# How does a nanobody hold on to an NTF2-family protein? Questions from a design series

**Q:** What is the target, and what binds it?

A: The target is a nuclear transport factor 2 family protein from Acinetobacter, possibly one domain of it. The binder is a nanobody, a single antibody domain that reaches its target mainly through three loops, CDR1 to CDR3. Structures and binding effects here are all computed, and none has been measured. Residue numbers simply count along each chain as shown, not by an antibody scheme.

Target sequence: MLFKIKQWDRAIESLDLQAITDMCSDHFKVFDVSSQQNNVSEFKQLWEKYSGDFVDDVRVYRRKVEIHAKSDLAFMHCYSKIDYADTTRALNLPWCRTTFCFEKIQGKWKVAHQHISIPNSLH

Starting nanobody: DVQLQASGGGSVQAGGSLRLSCVASQNISINASVGWYRQVPGSQRERVALIIFGLPSYAGSVEGRFTISRDNAKNSIYLQMNNLKPEDSAVYYCRASDSRDYWGQGTQVTVSS

Modelled complex:
């Protein structure tokens, strides 16, 4: 499971939207901080809009990762953020609470759901 | 095909406040990256504030003094600038990134000591 989370993060960091699509189940849906993506196509469209803000140095950071898995269902929760590794260009975004839900389909773990929220009332 | 119109600049003494507005000719996607940049003659445009991934991000030099906001119903992006300093003097440009970059024409902010 931790390997799947790392694969996801590498795909986001490189904006490899085909790899993201391959990791998603047909039930993929995201409840994001300020928006909702109801399927992988909407997720791809969102991240394509961010392409102008991406440079080679984007990183996904996670802390306090906890994974709970059964035979065909799993979930992970953590704190996560995206930022540039070059600190002179830092976005200084807050740490978000993040949950991933997984289902096993044909022997492979797929991402079925994500929930991202801000701890505390940040505005 | 989106056009951005920036306004609200002007002259103010140090410690004063200004509110910049940027109106888009069409609806901007709620998910678009939107922001404010500034430029002094002879320098590159620098990032001041943006909303990206649904979250506000500020340059260190303006954090705590400037607030970015948007009103999707009015197709508008705002920058509230408080406790202005002479080094904040620049032309301020709004930007929206929605598959393409769209830039406003700029509005001059001048802060005198």
């Amino acid at each position: 499971m931790l390997f799947k989370i790392k694969q996801w993060d590498r795909a986001i960091e490189s904006l490899d939207l085909q790899a993201i699509t391959d990791m998603c189940s047909d039930h993929f849906k995201v409840f994001d901080v300020s928006s909702q993506q109801n399927n992988v196509s909407e997720f791809k469209q969102l991240w394509e809009k961010y392409s102008g803000d991406f440079v080679d140095d984007v990183r996904v950071y996670r802390r306090k990762v906890e994974i709970h898995a059964k035979s065909d269902l799993a979930f992970m929760h953590c704190y996560s953020k995206i930022d540039y590794a070059d600190t002179t260009r830092a976005l200084n975004l807050p740490w978000c609470r993040t949950t991933f839900c997984f289902e096993k389909i044909q022997g492979k773990w797929k991402v079925a759901h994500q929930h991202i929220s801000i701890p505390n009332s940040l505005h | 095909d989106v056009q951005l119109q920036a306004s609200g600049g002007g002259s103010v003494q140090a410690g004063g406040s200004l509110r910049l507005s940027c109106v888009a000719s069409q609806n901007i996607s709620i998910n678009a990256s939107v922001g404010w940049y500034r430029q002094v003659p002879g320098s590159q445009r620098e990032r001041v504030a943006l909303i990206i991934f649904g979250l506000p991000s500020y340059a260190g030099s303006v954090e705590g003094r400037f607030t970015i906001s948007r009103d999707n119903a009015k197709n508008s992006i705002y920058l509230q600038m408080n406790n202005l300093k002479p080094e904040d003097s620049a032309v301020y440009y709004c930007r929206a990134s929605d598959s393409r970059d769209y830039w406003g024409q700029g509005t001059q902010v001048t802060v005198s000591s």

Q: How does the starting design sit?

A: In the model, CDR2 supplies the greasy centre. The binder's Phe53 lies against the target's Trp47, Tyr50, Phe54, Ile82 and Leu93, Leu55 against Leu93, Pro94 and Ile118, and Ile52 against Asp53 and Leu93. Charge works around it: binder Arg95 pairs with target Asp53, and binder Asp98 with target Lys49. Ser33 hydrogen-bonds to Asp53, Asn31 to Ser35, Ser57 to the backbone of Leu91, and framework Arg47 to the backbone of Arg89 and Ala90.

Each step below changes the best design so far, called the parent.

## 1. Serine 33 to glutamate, with isoleucine 52 to proline

Q: What happens when CDR1 gains an acid and CDR2 gains a proline?

A: The pair is expected to reduce affinity sharply, so the parent stays. Ser33 had hydrogen-bonded to the target's Asp53, and Ile52 had rested on Asp53 and Leu93. Neither replacement can be placed reliably in the model. Glutamate probably suffers from like charge beside Asp53, but the step cannot divide the blame between the two substitutions.

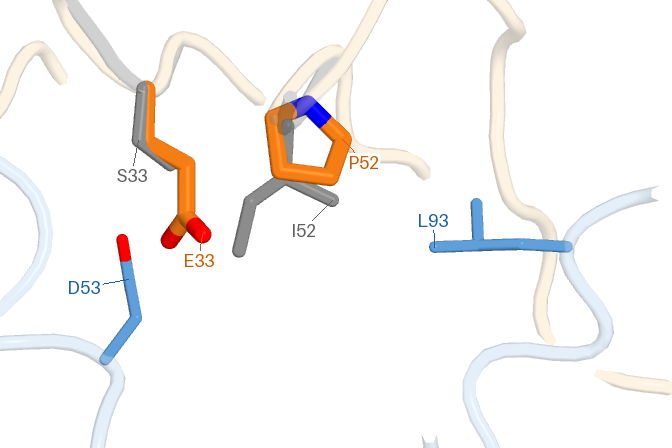
Close-up of isoleucine 52 to proline and serine 33 to glutamate, laid onto the earlier design's pose, with the old side chains gray, the new ones orange and target residues Asp53 and Leu93 blue. Throughout, dashed lines are the polar contacts of just the one model drawn; the text counts only contacts that most of the models share.

## 2. Proline 56 to leucine

Q: Does a larger greasy side chain help at the CDR2 position next to Leu55?

A: The predicted effect is neutral, and the parent is kept. Pro56 only grazes the target's Leu93, and Leu56 does the same. Small changes appear elsewhere, such as Ile52 now reaching target Phe54, without shifting the overall prediction. A side chain this marginal probably has little to gain from extra bulk.

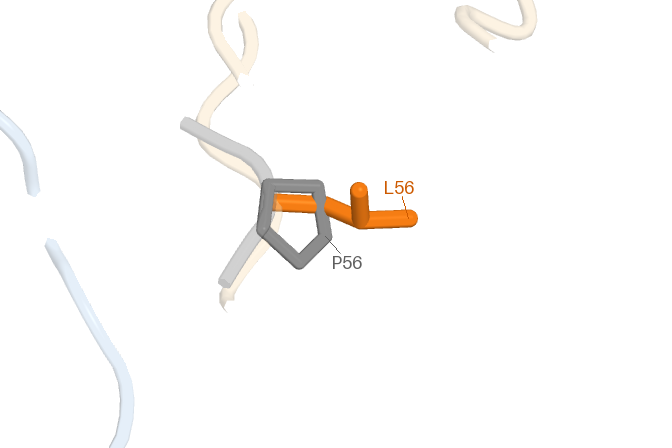
Close-up of proline 56 to leucine, with no target residue close enough to be drawn.

## 3. Arginine 95 to tyrosine

Q: Can an aromatic ring stand in for the CDR3 arginine?

A: This one comes out behind in the prediction, and the parent is unchanged. Arg95 had formed a salt bridge with the target's Asp53, whereas Tyr95 has no dependable position in the model. The likely reason is charge: tyrosine is neutral and cannot replace the salt bridge.

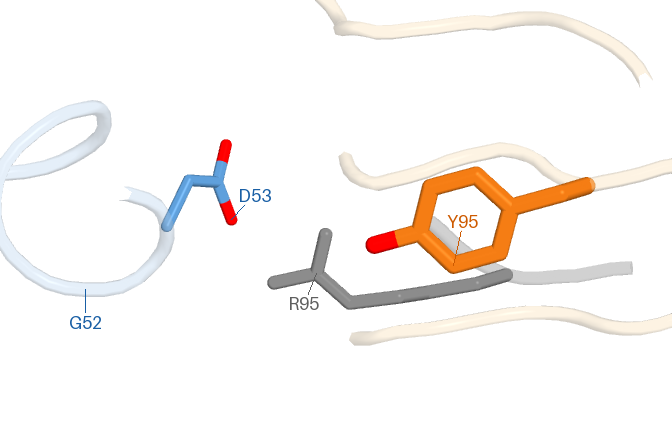
Close-up of arginine 95 to tyrosine, with target residues Gly52 and Asp53.

## 4. Leucine 55 to isoleucine, with aspartate 98 to phenylalanine

Q: What if CDR2 swaps one greasy residue for its isomer while CDR3 trades an acid for a ring?

A: The modelled interface deteriorates badly, and the parent stays in place. Leu55 had nestled against the target's Leu93, Pro94 and Ile118, while Asp98 had paired with Lys49. The model settles on no trustworthy placement for either new residue. Isoleucine is as greasy as leucine but branches differently, so shape may matter at 55; phenylalanine cannot form the salt bridge. Which change costs more is unresolved.

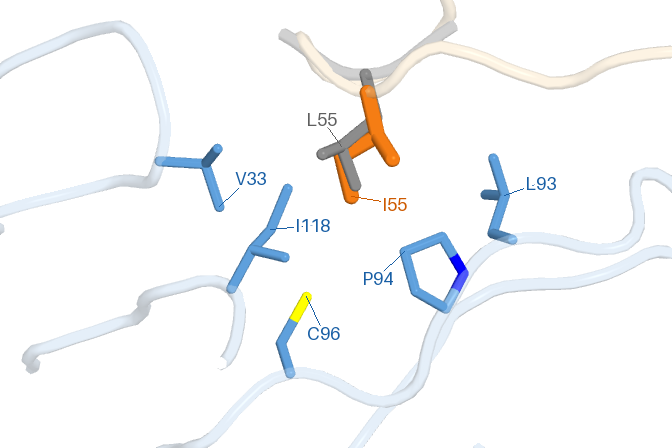
Close-up of leucine 55 to isoleucine, with target residues Val33, Leu93, Pro94, Cys96 and Ile118.

## 5. Leucine 55 to tyrosine, with serine 57 to leucine

Q: Is there space for larger side chains at these neighbouring CDR2 positions?

A: The predicted effect is strongly negative, and the design is not carried forward. Leu55 had sat against Leu93, Pro94 and Ile118 of the target, and Ser57 had touched Leu91 and hydrogen-bonded to its backbone. Neither newcomer is placed with confidence. Both are bulkier than what they replace, so crowding is a fair inference, though the two effects cannot be separated.

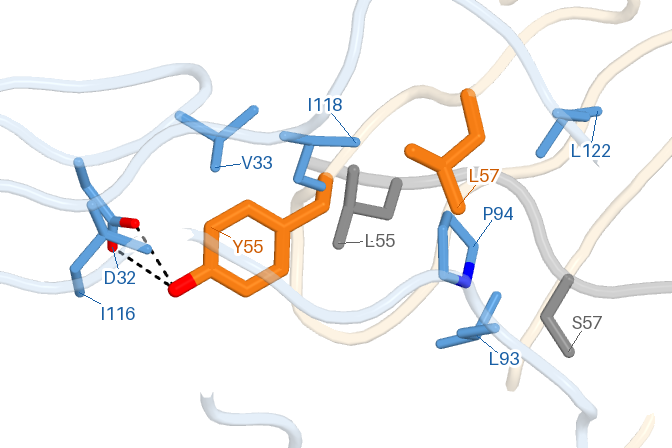
Close-up of leucine 55 to tyrosine and serine 57 to leucine, with target residues Asp32, Val33, Leu93, Pro94, Ile116, Ile118 and Leu122.

## 6. Glycine 54 to serine, with proline 56 to methionine

Q: Can CDR2 gain from a small polar group at 54 and a flexible greasy one at 56?

A: Taken together, the substitutions leave predicted affinity about where it was, and the parent remains. Gly54 had lightly touched the target's Val33, Ser34 and Tyr50; Ser54 adds a hydrogen bond to Ser34. Met56 merely skims Leu93, just as proline did. The new hydrogen bond may be offset by the cost of stripping water from polar groups.

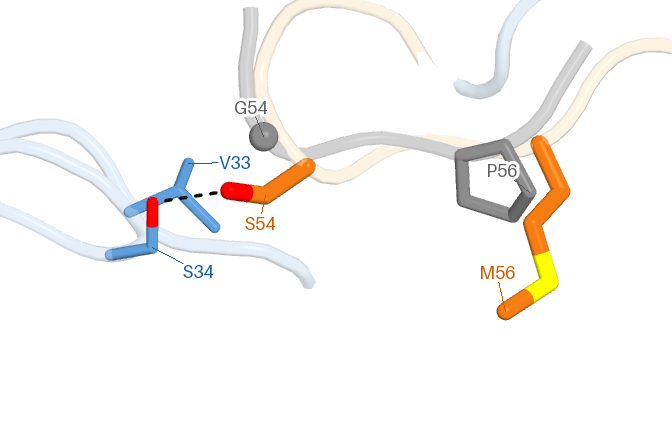
Close-up of glycine 54 to serine and proline 56 to methionine, with target residues Val33 and Ser34.

## 7. Serine 57 to arginine

Q: Does a long, charged side chain suit the CDR2 position facing target Leu91?

A: It is expected to reduce affinity by a large margin, and the parent holds. Ser57 had both touched Leu91 and hydrogen-bonded to its backbone. Arg57 has no settled place in the model. Arginine is far larger than serine, so a lack of room is the likeliest explanation.

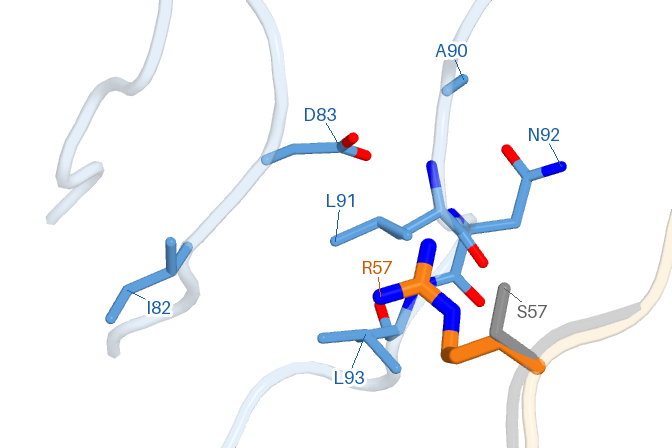
Close-up of serine 57 to arginine, laid onto the earlier design's pose, with target residues Ile82, Asp83, Ala90, Leu91, Asn92 and Leu93.

## 8. Tyrosine 58 to leucine, with arginine 95 to asparagine

Q: What follows from removing a ring at the end of CDR2 and a charge from CDR3?

A: The variant falls far behind in the prediction, leaving the parent as it was. Tyr58 had made only light contact with the target's Leu91 and Asn92, while Arg95 had held the salt bridge to Asp53. Neither replacement is confidently positioned. Asparagine has no charge with which to restore that bridge, a plausible part of the loss, but the share due to Leu58 is unknown.

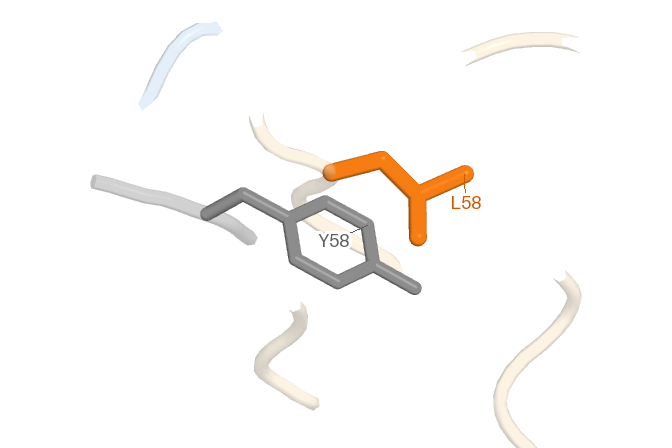
Close-up of tyrosine 58 to leucine, with no target residue close enough to be drawn.

## 9. Serine 29 to glutamine

Q: What does a longer polar side chain do at the edge of CDR1?

A: The predicted effect is positive, and this design becomes the new parent. The contacts do not explain why. Ser29 had brushed the target's Lys49, and Gln29 does no more than that, while binder Phe53 even loses its contact with Leu93. Glutamine's longer polar side chain is at least compatible with a charged neighbour.

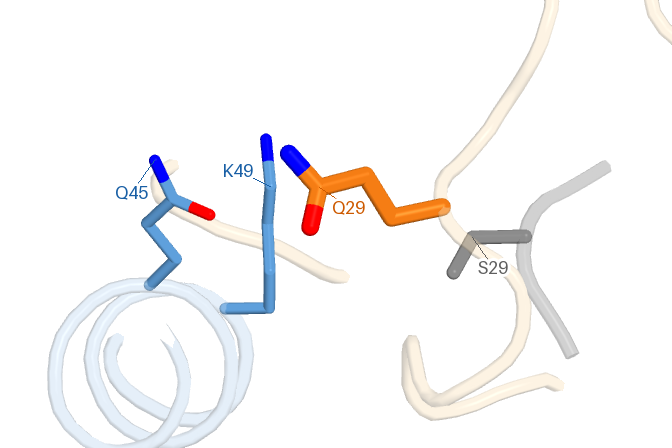
Close-up of serine 29 to glutamine, with target residues Gln45 and Lys49.

## 10. Leucine 50 to histidine

Q: Would a side chain that can hydrogen-bond do better at the start of CDR2?

A: The modelled interface deteriorates, and the glutamine 29 parent stays. Leu50 had scarcely touched the target's Leu91, whereas His50 rests on it and hydrogen-bonds to its backbone. Yet the whole pose shifts: Arg47 loses its hydrogen bond to the backbone of Arg89, and Phe53 loses its own backbone's bond to Tyr50. Perhaps the more polar histidine fits this greasy setting poorly, and its local gains do not make up for the disturbance.

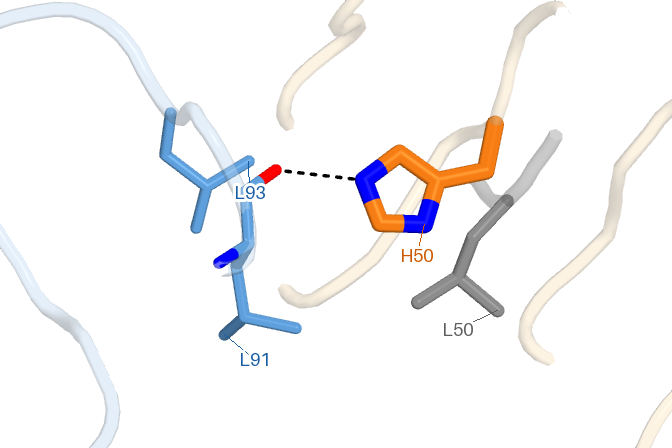
Close-up of leucine 50 to histidine, with target residues Leu91 and Leu93.

## 11. Serine 57 to glycine, with serine 97 to asparagine

Q: What if CDR2 gives up a side chain while CDR3 gains a longer polar one?

A: The combination comes out ahead in the prediction and is carried forward as the parent. Gly57 loses the hydrogen bond to the backbone of target Leu91 and keeps only light contact there. Asn97 hydrogen-bonds to the backbone of Lys49, which Ser97 had merely brushed. Gln29 and Asn31 also gain hydrogen bonds to Lys49. Asparagine's longer reach probably helps, but the step does not isolate it from the glycine.

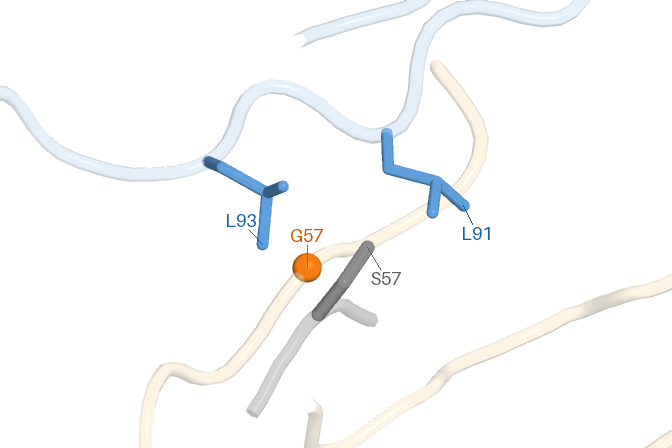
Close-up of serine 57 to glycine, with target residues Leu91 and Leu93.

## 12. Aspartate 98 to asparagine

Q: How much depends on the negative charge at this CDR3 position?

A: Little changes in predicted affinity, and the parent keeps its aspartate. Asp98 had paired with the target's Lys49; Asn98, similar in size but neutral, makes no lasting contact. Losing a salt bridge at no clear cost is not something the contacts explain. The energy needed to strip water from both charges may cancel much of its benefit.

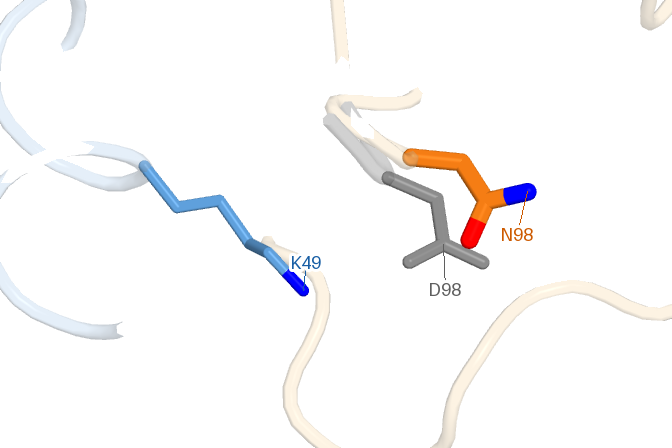
Close-up of aspartate 98 to asparagine, with target residue Lys49.

## 13. Phenylalanine 53 to tryptophan

Q: Does a bigger aromatic ring improve the centre of CDR2?

A: The prediction sees no real difference, so the parent remains. Phe53 had lain against the target's Trp47, Tyr50 and Phe54. Trp53 keeps all three and adds Ile82, while the residue's backbone hydrogen bond moves from Tyr50 to Ser34. Both side chains are large, greasy and aromatic, which probably explains why they are interchangeable here.

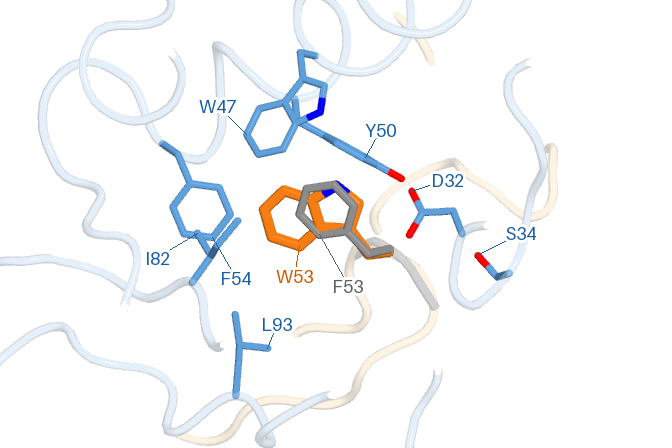
Close-up of phenylalanine 53 to tryptophan, with target residues Asp32, Ser34, Trp47, Tyr50, Phe54, Ile82 and Leu93.

## 14. Asparagine 31 to tryptophan

Q: Can CDR1 exchange a hydrogen-bonding residue for a large aromatic one?

A: The substitution is expected to enhance affinity, and it joins the parent. Asn31 had touched the target's Leu46 and hydrogen-bonded to Lys49, with its backbone bonding to Tyr50. Trp31 itself makes no steady contact. Instead, neighbouring Ala32 settles against Lys49 and Tyr50, and Arg47 forms a salt bridge with Asp56. Any benefit therefore seems indirect, and the contacts do not show how tryptophan brings it about.

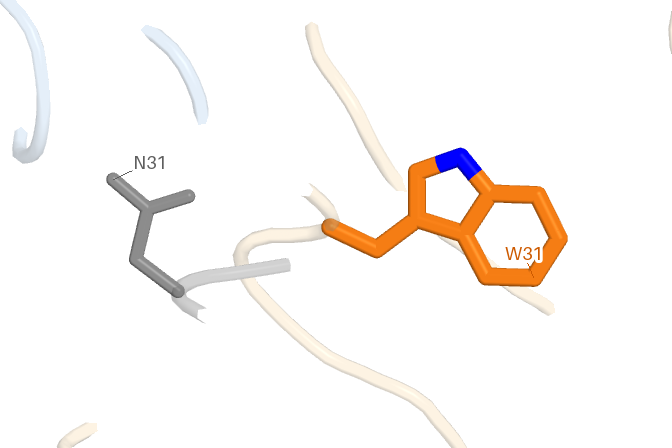
Close-up of asparagine 31 to tryptophan, the old binder laid onto the new pose, with no target residue close enough to be drawn.

## 15. Isoleucine 30 to serine, with proline 56 to leucine

Q: What happens when CDR1 becomes more polar and CDR2 more greasy?

A: The modelled interface improves, and both substitutions enter the parent. The contacts offer no clear reason. Ile30 had made a backbone hydrogen bond to the target's Lys49, which Ser30 only grazes, and Leu56 touches Leu93 and Pro94 as lightly as proline did. Leucine 56 alone was neutral in an earlier parent, which hints at serine 30 without proving it. A polar residue may simply suit a loosely packed edge.

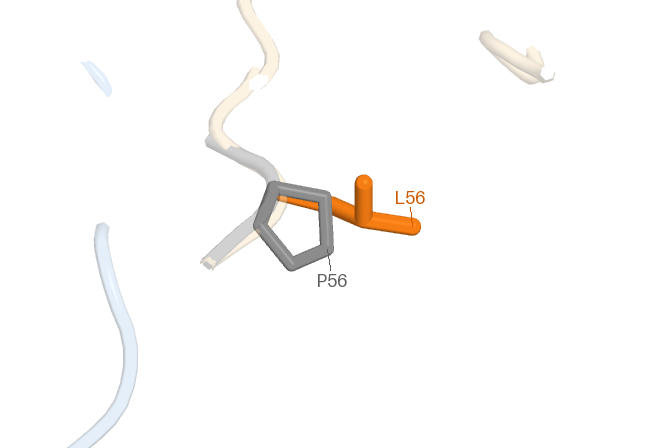
Close-up of proline 56 to leucine, with no target residue close enough to be drawn.

## 16. Isoleucine 52 to methionine

Q: Will a longer, more flexible greasy side chain serve CDR2 as well?

A: It comes out behind in the prediction, so the parent is retained. Ile52 had rested on the target's Tyr50, Asp53 and Leu93; Met52 keeps the first two but loses Leu93. Arg47 also drops its hydrogen bond to the backbone of Arg89, although Ala32 gains a backbone bond to Tyr50. Methionine is greasy too, so shape probably matters here as well as character.

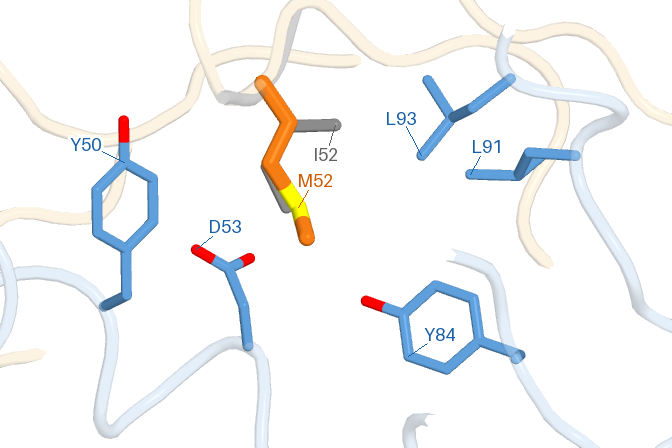
Close-up of isoleucine 52 to methionine, with target residues Tyr50, Asp53, Tyr84, Leu91 and Leu93.

## The best design

Q: Which design leads at the end?

A: It is the parent from step 15, carrying glutamine 29, serine 30, tryptophan 31, leucine 56, glycine 57 and asparagine 97. Its predicted affinity is far better than the start's, and its modelled interface is confident.

Final nanobody: DVQLQASGGGSVQAGGSLRLSCVASQNIQSWASVGWYRQVPGSQRERVALIIFGLLGYAGSVEGRFTISRDNAKNSIYLQMNNLKPEDSAVYYCRANDSRDYWGQGTQVTVSS

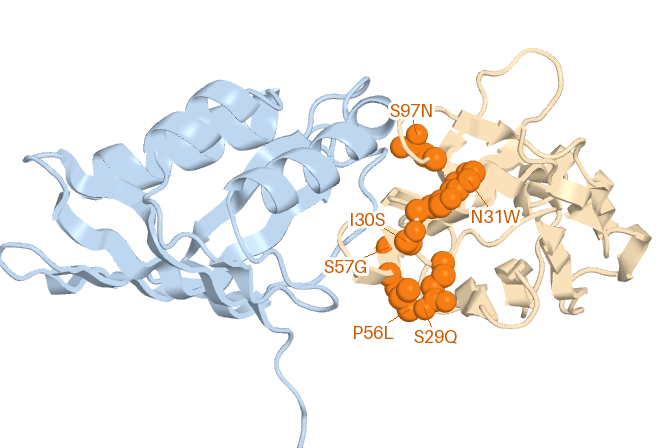
The whole final complex, with the target pale blue, the binder pale orange and the side chains that differ from the start shown as orange spheres.

## What this target wants from a binder

Q: Which positions carry the interface, and what does each need?

A: The predictions favor a greasy CDR2 centre. Position 53 wants a large aromatic, with phenylalanine and tryptophan about equal. Position 52 favors isoleucine over methionine. Leucine looks best kept at 50, and also at 55, though both replacements tried at 55 came with partners. Around this centre, arginine 95 should keep its positive charge facing the target's Asp53, and arginine 47 appears useful beside Asp56. Asparagine at 97 is promising for reaching Lys49, but it was tested only together with glycine 57.

Q: What should be avoided, and what remains open?

A: The predictions disfavor bulk at 57, where arginine fails alone and leucine fails in company, while glycine is tolerated. An acid at 33, close to Asp53, looks risky, as does proline at 52, although those two were tried only together. Aspartate 98 appears dispensable when asparagine replaces it, so its salt bridge deserves less faith than it invites. Position 56 is forgiving. In CDR1, glutamine 29 and tryptophan 31 are favored for reasons the contacts leave unclear, and serine 30 is favored only alongside leucine 56.